# Reading a Nanobody Interface, Mutation by Mutation

The target is a YwqK family antitoxin from a toxin-antitoxin system of Pseudonocardiaceae; the sequence may be one domain of it. The binder is a nanobody of 118 residues. Structures and binding changes here are all computed by models; none has been measured.

Target sequence: MLRVQEDDLEWDDNNLPSYQGEPFTGESVETTNDGRLLSLTTYVDGLDEGPFRVWSGDGVLVVEGTSRRGRAVGVSREWYPSGAPKIEREYSEQGELLRYRSWDEDGTVTEDYVRPSGG

Starting nanobody: EVQLVESGGGLVQPGGSLRLSCAASGYTYFIKYMGWYRQAPGKGREFVAAISKGGGTNYADSVKGRFTISRDNSKNTVYLQMNSLRAEDTAVYYCAASYGGSGILMYWGQGTQVTVSS

Computed backbone of the complex, before any changes:
């Protein structure tokens, strides 16, 4: 799979990435100056497709999720730098937000939204 | 974590202008898209304008030619220049940021009130 730096992509008016004149398929990364990963986004034909991840500058995973055809699907998670859970989002296969939970760093739930049933 | 702080709202006469600002902080390097939405009383939140990381812009039809979204050289602040304001532009304006298209991991500011009245 082709991996390119985010800054090497060109973006159209619909916010879709191209590379060397073609809709981008592959992994797009941002790195620190010494080459450690800060972000990774996966694309197929210019659409978010597959895993996405974000790390702190210290190398701690702070965001993770999955996309399909430009939409988030399944469960995405965010963490505090300590590794404690911060946000969890659950999406349908159609990209609808089914549940949103958040916590403070001590683990106390600060929000718990559930999409009403029937959908 | 991404945090968004808006400023620049206020009261203005029809035909007047305002400039909104939104500053982002935190892990801003993963933001692909920043923009503005608005919500008038009794209505849903509607899209106004957005700018991609690569500089591409998009506008709602109702604001084209009157509003301009831009970002400054400091890379973490976006602006909405609103000209030729009308009563129908009255709303709370929200800065938004997302990881990608279709609202992937949306983050919202607190909102700033814009009121257009004589």
């Amino acid at each position: 799979m082709l991996r390119v730096q985010e800054d090497d992509l060109e973006w159209d008016d619909n916010n879709l990435p191209s590379y060397q004149g073609e809709p981008f398929t592959g992994e797009s990364v941002e790195t620190t100056n010494d080459g450690r990963l800060l972000s990774l986004t996966t694309y197929v034909d210019g659409l978010d497709e597959g895993p996405f991840r974000v790390w702190s500058g210290d190398g701690v995973l702070v965001v993770e999720g999955t996309s399909r055809r430009g939409r988030a699907v399944g469960v995405s998670r965010e963490w505090y730098p300590s590794g404690a859970p911060k946000i969890e989002r659950e999406y349908s296969e159609q990209g609808e937000l089914l549940r949103y939970r958040s916590w403070d760093e001590d683990g106390t739930v600060t929000e718990d939204y559930v999409r009403p049933s029937g959908g | 974590e991404v945090q968004l702080v808006e400023s620049g709202g206020g009261l203005v006469q029809p035909g007047g202008s305002l400039r909104l600002s939104c500053a982002a902080s935190g892990y801003t390097y993963f933001i692909k898209y920043m923009g503005w939405y608005r919500q008038a009383p009794g209505k849903g939140r509607e899209f106004v304008a957005a700018i991609s990381k690569g500089g591409g812009t998009n506008y709602a039809d109702s604001v084209k030619g009157r509003f301009t979204i831009s970002r400054d050289n400091s890379k973490n602040t976006v602006y909405l220049q609103m000209n030729s304001l009308r009563a129908e532009d009255t709303a709370v304006y929200y800065c938004a940021a997302s990881y990608g298209g279709s609202g992937i991991l949306m983050y919202w500011g607190q909102g700033t009130q814009v009121t257009v009245s004589s």

Numbering runs sequentially along each chain as shown. In the starting model, all three binder loops meet a largely stranded face of the target. From CDR1, Y27, Y29 and F30 lie against target V54, S56, V62 and L38, while K32 pairs with target E6. In CDR2, K53 forms salt bridges with target E6 and E30. In CDR3, Y99, I104 and L105 cover target F52 and its surroundings, and Y107 hydrogen-bonds to target E78. At the binder's first residue, E1 pairs with target K86. This design is the first template, and each mutant is compared with the template of its moment.

## The CDR3 tip and Y99

The first mutant carries S102N. In the template, binder S102 only grazes target G70. The likely effect of S102N is that binding gets stronger, so the mutant becomes the template. N102 now hydrogen-bonds to the backbone of target G70, probably because asparagine's longer polar side chain reaches further than serine's. Nearby, binder K32 trades its salt bridge with target E6 for a hydrogen bond to T41.

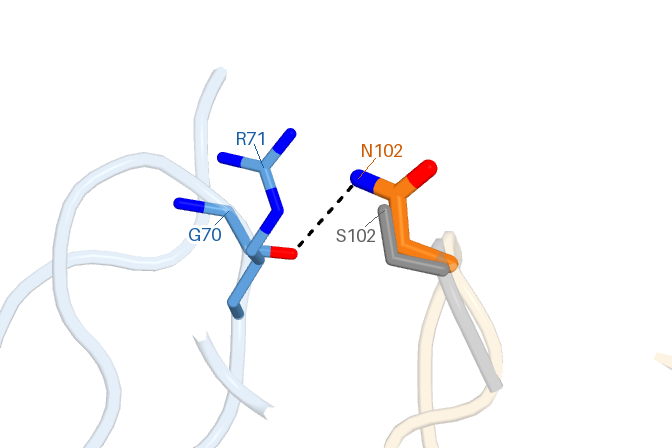
Close-up of S102N near target G70 and R71, with the old side chain gray, the new one orange and the target residues blue. In every panel, a dashed line is a polar contact in that particular model; the text goes by what most predictions agree on, which may be fewer bonds.

The next mutation is Y99M. Binder Y99 hydrogen-bonds to target T41 and the backbone of L40, and packs against T41, F52 and V54. Binding to the target after Y99M is sharply reduced, tentatively, and the template stays. M99 still covers target F52 and V54 but makes neither hydrogen bond; methionine's nonpolar side chain probably cannot replace that polar part.

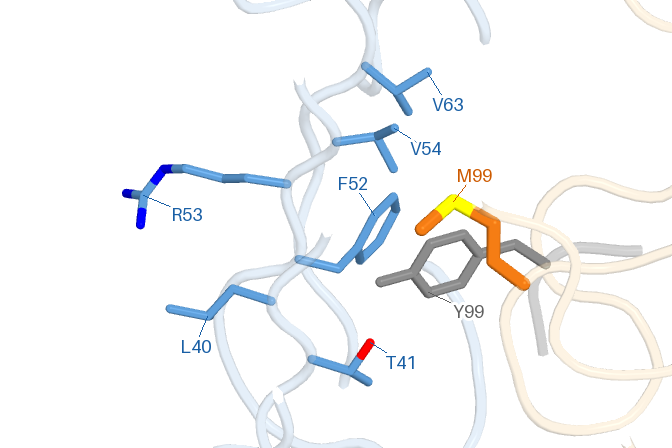
Close-up of Y99M with target L40, T41, F52, R53, V54 and V63.

## CDR1 over the strands

This mutant combines Y29F/G54N/Y107R. Binder Y29 packs on target L38 and V54 and hydrogen-bonds to the backbone of W55; G54 merely brushes W11; Y107 packs on and hydrogen-bonds to E78. The variant's grip on the target is predicted to be much looser than before, and the template is kept. The model finds no binding pose it trusts, so there are no new contacts to read. Phenylalanine lacks the hydroxyl that tyrosine could use for hydrogen bonding, but the three mutations cannot be separated.

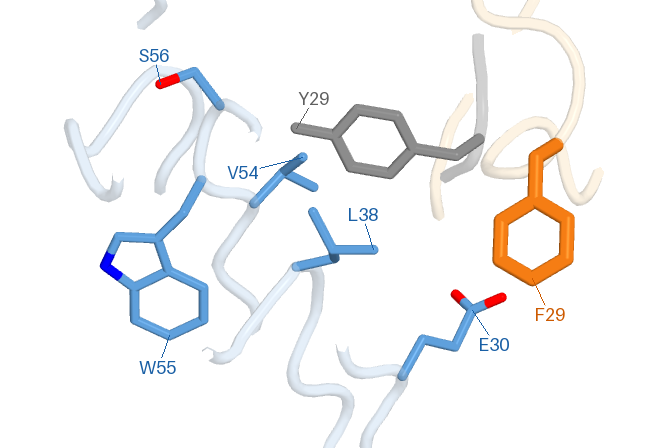
Close-up of Y29F with target E30, L38, V54, W55 and S56.

Next comes Y29V/K32N/Y33W. Y29 has the contacts just described, binder K32 hydrogen-bonds to target T41, and Y33 to the backbone of N15. With Y29V/K32N/Y33W, binding is predicted to weaken greatly; the template is unchanged. Again no dependable pose emerges. Valine is smaller than tyrosine and has no polar group, which may contribute, though the blame cannot be divided.

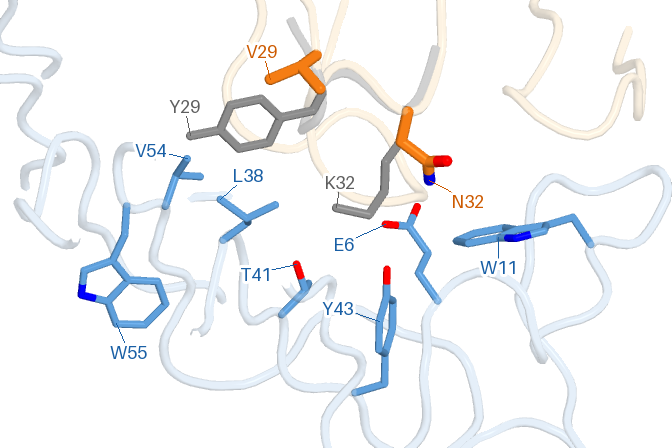
Close-up of Y29V and K32N with target E6, W11, L38, T41, Y43, V54 and W55.

## The far end of CDR3

M106Q changes a binder residue whose backbone hydrogen-bonds to target R89. The binding outcome for M106Q, with the template as the point of comparison, is a predicted loss, and the template remains. Q106 has only marginal contact with R89. A polar side chain may suit this spot less than methionine, but the contacts alone do not explain why the backbone bond goes.

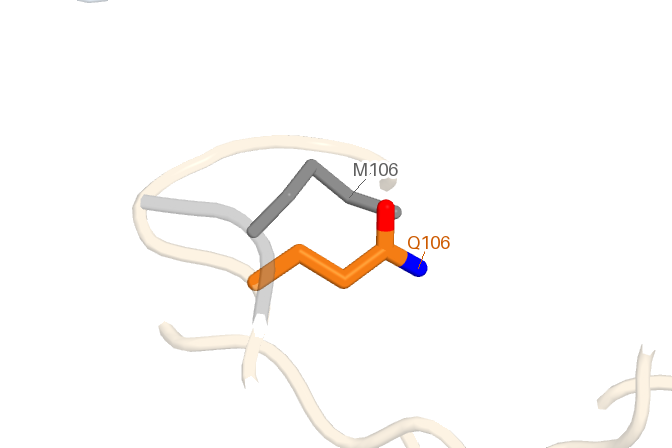
Close-up of M106Q, where no target residue is close enough to be drawn.

I104A trims a binder side chain that packs on target D48, F52, R71 and A72. The likely effect of I104A is that binding gets much weaker, so the mutation is not carried forward. A104 just grazes target A72 and Y91. Extra contacts from binder S52 to N15 and K53 to E6 do not offset the change, presumably because alanine is too small to fill isoleucine's place.

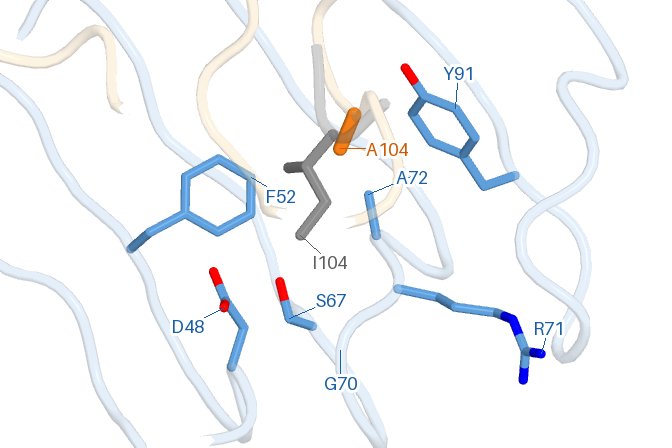
Close-up of I104A with target D48, F52, S67, G70, R71, A72 and Y91.

L105Q replaces a binder leucine that packs on target F52 and R89. Binding to the target after L105Q is heavily reduced, tentatively, and the template holds. The model offers no reliable pose. The plainest inference is that a polar glutamine fits poorly against aromatic F52.

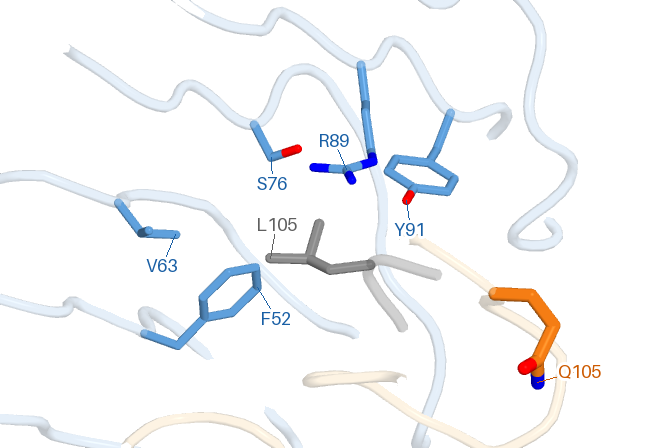
Close-up of L105Q, with the variant laid onto the earlier design's pose, near target F52, V63, S76, R89 and Y91.

## Where CDR1 and CDR3 meet the target

Y33R alters a binder tyrosine that hydrogen-bonds to the backbone of target N15. The Y33R variant's grip on the target is predicted to be far looser than before; the template stays. R33 packs on target W11 and hydrogen-bonds to N15, yet the whole pose shifts, and the S52 bond to N15 and the M106 backbone bond to R89 disappear. The larger, charged arginine may disturb its surroundings more than its own contacts repay.

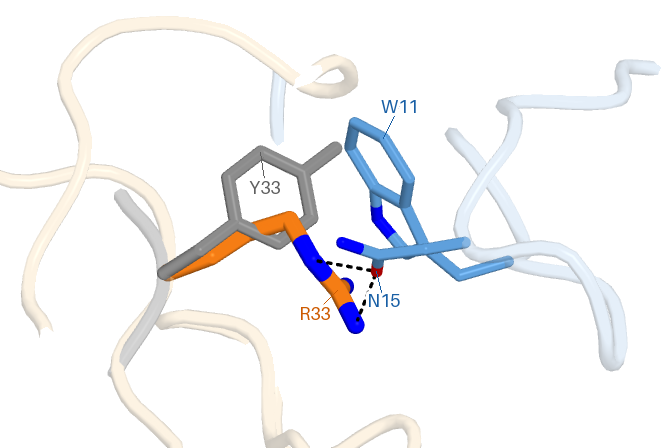
Close-up of Y33R, with the old binder laid onto the new pose, near target W11 and N15.

Y99K returns to the binder tyrosine that bonds to target T41 and the L40 backbone and packs on T41, F52 and V54. With Y99K, binding is predicted to hold steady, and the template is retained. K99 keeps a hydrogen bond to T41 and packing on F52. Lysine's long, polar-ended side chain may preserve enough of tyrosine's mixed role, where methionine did not.

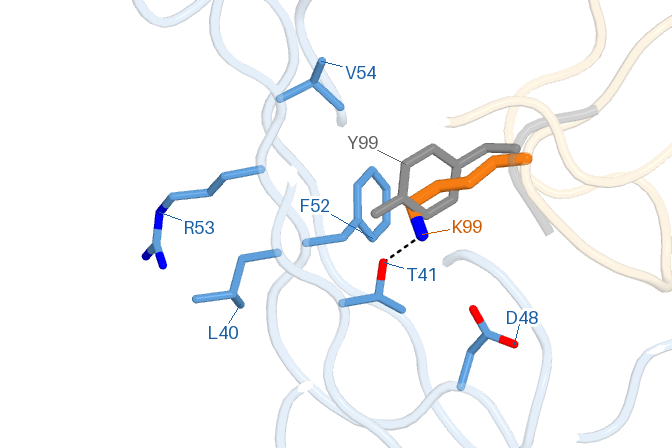
Close-up of Y99K with target L40, T41, D48, F52, R53 and V54.

F30A shortens a binder side chain that packs on target V54 and V63. The binding outcome for F30A, with the template as the point of comparison, is a predicted gain, and it becomes the new template. A30 still touches V54, Y27 now packs there too, and the E1 backbone hydrogen-bonds to E78. Meanwhile Y99 loses both hydrogen bonds and its packing on F52. Less bulk may let neighbours settle closer, but the contacts do not clearly account for the gain.

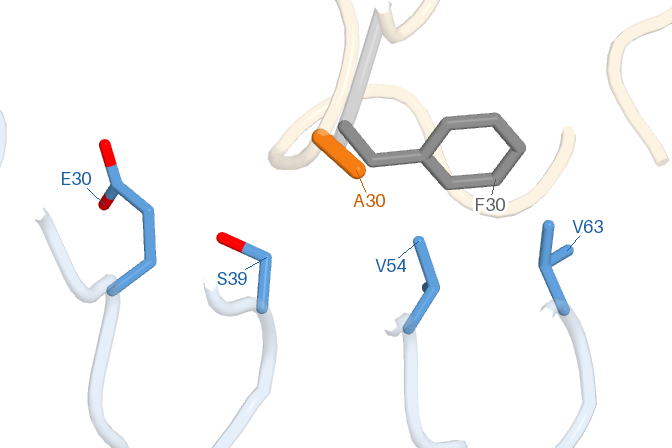
Close-up of F30A with target E30, S39, V54 and V63.

## CDR2, residue 27 and the CDR3 tip

The next mutant carries G56S/G101R/M106Q. Binder G56 grazes target W11 and N15, the G101 backbone hydrogen-bonds to D48, and M106 packs on F52 and R89 while its backbone bonds to R89. The likely effect of G56S/G101R/M106Q is that binding gets much weaker; the template is unchanged. The pose shifts: R101 packs on target W11 and N15, S56 grazes D7 and W11, and Q106 has no lasting contact. Losing M106's nonpolar contact may hurt, but the trio hides each share.

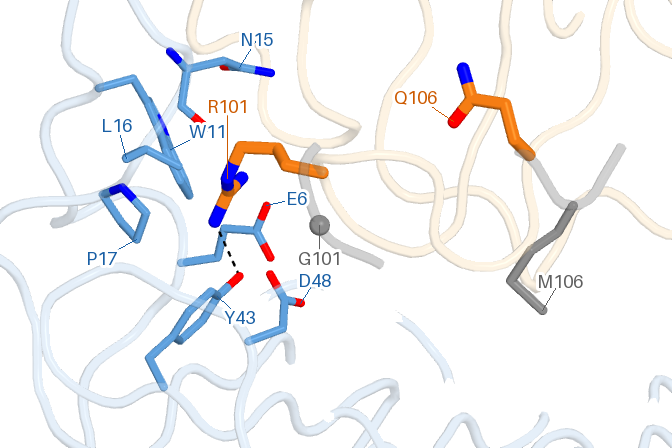
Close-up of G101R and M106Q with target E6, W11, N15, L16, P17, Y43 and D48.

Y27L comes alone. Binder Y27 packs on target V54, S56 and V62. Binding to the target after Y27L is strongly reduced, tentatively, so Y27 stays in the template. L27 has only a slight touch on V62, perhaps because leucine is smaller than tyrosine and covers less.

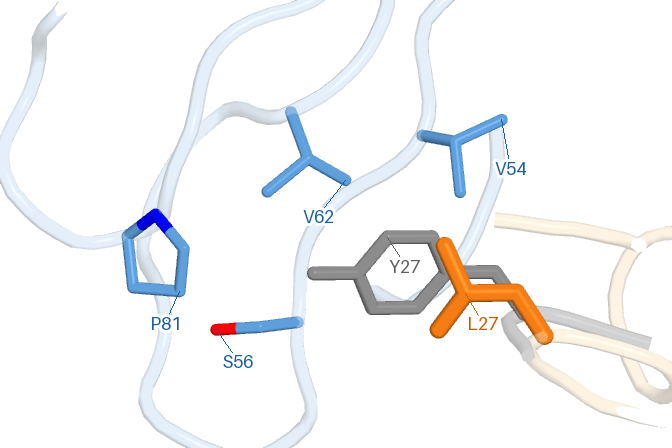
Close-up of Y27L with target V54, S56, V62 and P81.

Now Y27L appears in company, as Y27L/Y99M/G101L. Y27 touches the same three residues, Y99 packs on target V54 and V63, and the G101 backbone bonds to D48. The variant's grip on the target is predicted to be tighter than before, and it becomes the template. L27 packs on V54 and V62, M99 on V63, and L101 on L16 and G70; N102 regains its bond to the G70 backbone. L101 adds nonpolar surface that glycine lacks, a plausible help. Y99 had already lost its hydrogen bonds, so methionine gives up less here than earlier. Still, the gain belongs to the set.

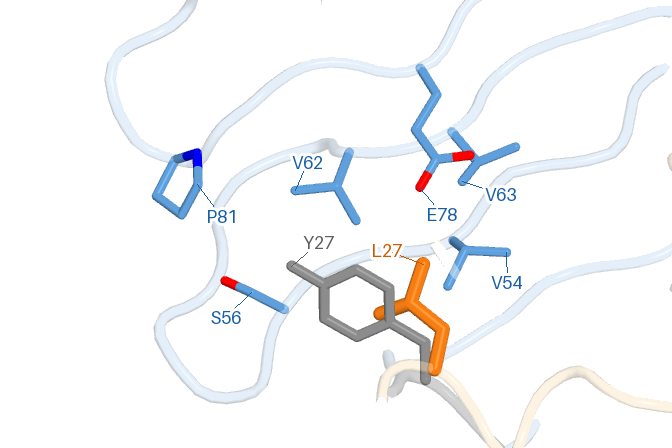
Close-up of Y27L in this mutant, with target V54, S56, V62, V63, E78 and P81.

## Residues 101 and 102

N102G removes the binder side chain that bonds to the backbone of target G70 and packs on R71. With N102G, binding is predicted to weaken greatly, and the template stands. G102 makes a backbone hydrogen bond to D48 instead, and K32 regains its salt bridge with E6. Neither seems to make up for losing asparagine's side chain.

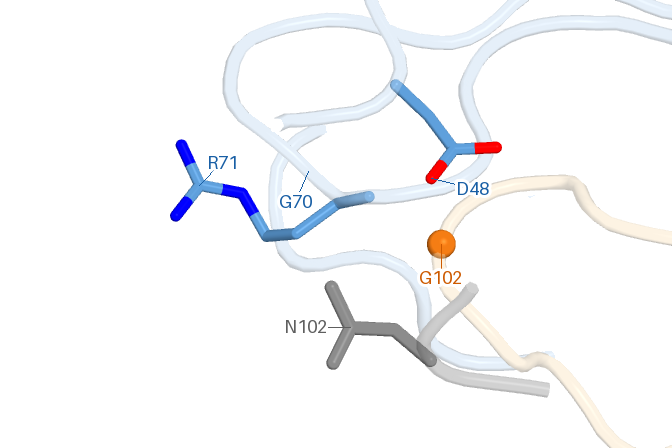
Close-up of N102G, with the old binder laid onto the new pose, near target D48, G70 and R71.

L101G/N102S/M106Q changes three CDR3 positions. L101 packs on target L16 and G70, N102 has the contacts just given, and the M106 backbone bonds to R89. The binding outcome for L101G/N102S/M106Q, with the template as the point of comparison, is a large predicted loss; nothing is carried forward. The binder adopts a different pose, with S102 bonding to the N15 backbone, its own backbone to Y43, and the G101 backbone to D48. Q106 barely meets Y91. Lost nonpolar surface at 101 may matter, but no single mutation can be blamed.

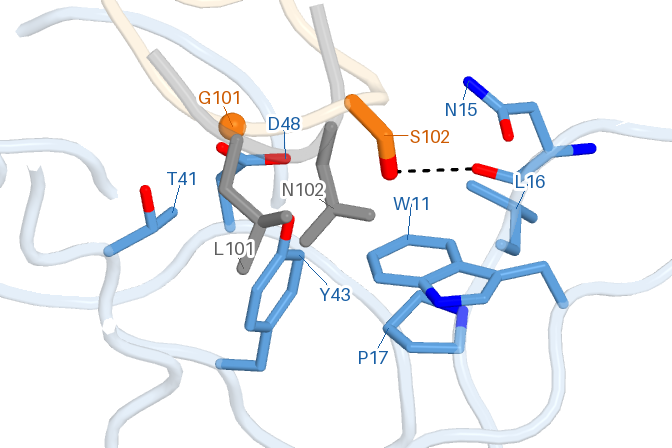
Close-up of N102S and L101G, with the old binder laid onto the new pose, near target W11, N15, L16, P17, T41, Y43 and D48.

G56H/L101R/N102L starts from the same L101 and N102 contacts, with binder G56 grazing target N15. The likely effect of G56H/L101R/N102L is that binding gets weaker, and the template remains. H56 packs on N15 and R101 on L47 and G70, but L102 finds no stable partner. Leucine's side chain cannot hydrogen-bond as asparagine's does, one possible part of the loss.

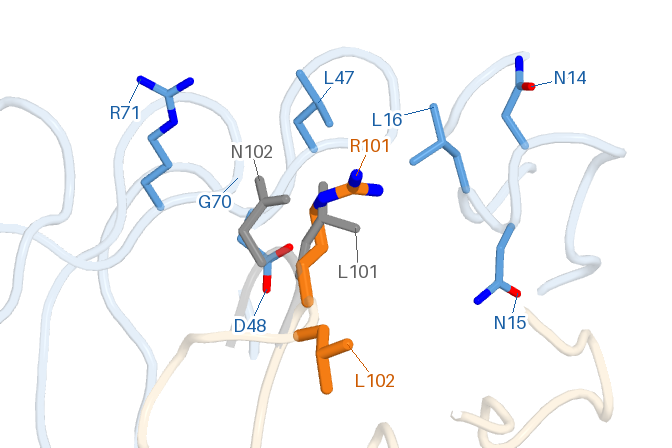
Close-up of L101R and N102L with target N14, N15, L16, L47, D48, G70 and R71.

## The outer positions

L27S/T57G/Y107K spans three loops. Binder L27 packs on target V54 and V62, T57 grazes N15, and Y107 hydrogen-bonds to E78. Binding to the target after L27S/T57G/Y107K is greatly reduced, tentatively, and the template is kept. K107 gains a salt bridge with E78 but sits near like-charged R89; S27 has no steady contact, and E1 loses its hold on K86 and I87. Small, polar serine probably suits the valines poorly, though the mutations came together.

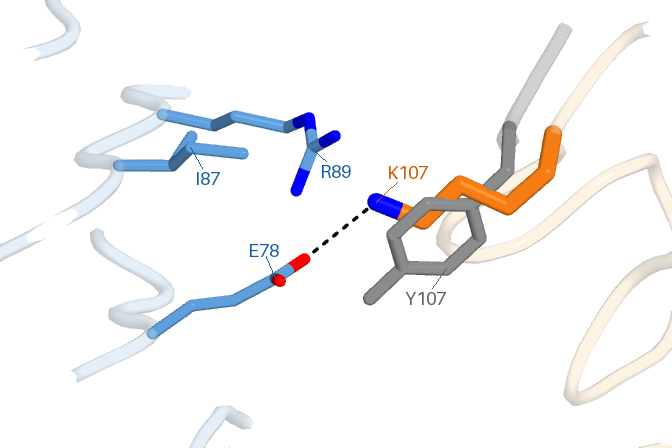
Close-up of Y107K with target E78, I87 and R89.

T57Q tests binder position 57 alone, where threonine grazes target N15. The T57Q variant's grip on the target is predicted to be no tighter or looser than before, so T57 stays. Q57 also just grazes N15, which fits a position at the margin of the interface.

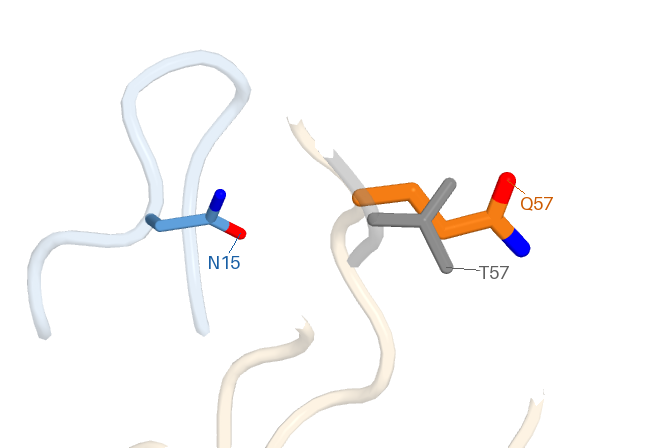
Close-up of T57Q with target N15.

The best design is therefore the last template, carrying Y27L/F30A/Y99M/G101L/S102N relative to the start. Its binding is predicted to be far stronger than the starting design's, with a confidently modelled interface.

Final nanobody: EVQLVESGGGLVQPGGSLRLSCAASGLTYAIKYMGWYRQAPGKGREFVAAISKGGGTNYADSVKGRFTISRDNSKNTVYLQMNSLRAEDTAVYYCAASMGLNGILMYWGQGTQVTVSS

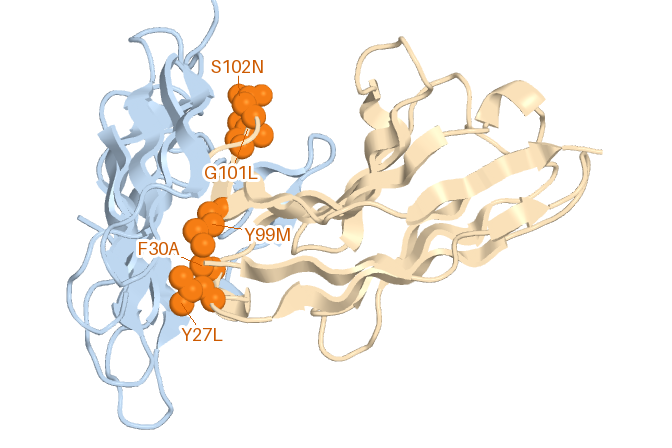
The whole final complex, with the target pale blue, the binder pale orange and the side chains that differ from the start as orange spheres.

## What this target wants from a binder

The predictions favor a nonpolar CDR3 end: isoleucine at binder 104 and leucine at 105, against target F52 and its neighbours. Methionine at 106 is favored over glutamine. At 102, asparagine is the clearest polar preference, reaching the target's G70 backbone.

In CDR1, keep Y33 rather than arginine, and a small alanine at 30. Y29 looks valuable, but its replacements were tested only in company. Position 27 favors nonpolar contact with target V54 and V62, although leucine did well only alongside Y99M and G101L. Position 99 depends on context too: methionine failed early, then featured in a predicted gain. Leucine at 101 is promising but never isolated.

Binder lysines 32 and 53 suit the target's acidic E6 and E30, and E1 suits K86. Avoid shrinking I104, putting glutamine at 105 or 106, or stripping the side chain from 102. Position 57 offers little leverage.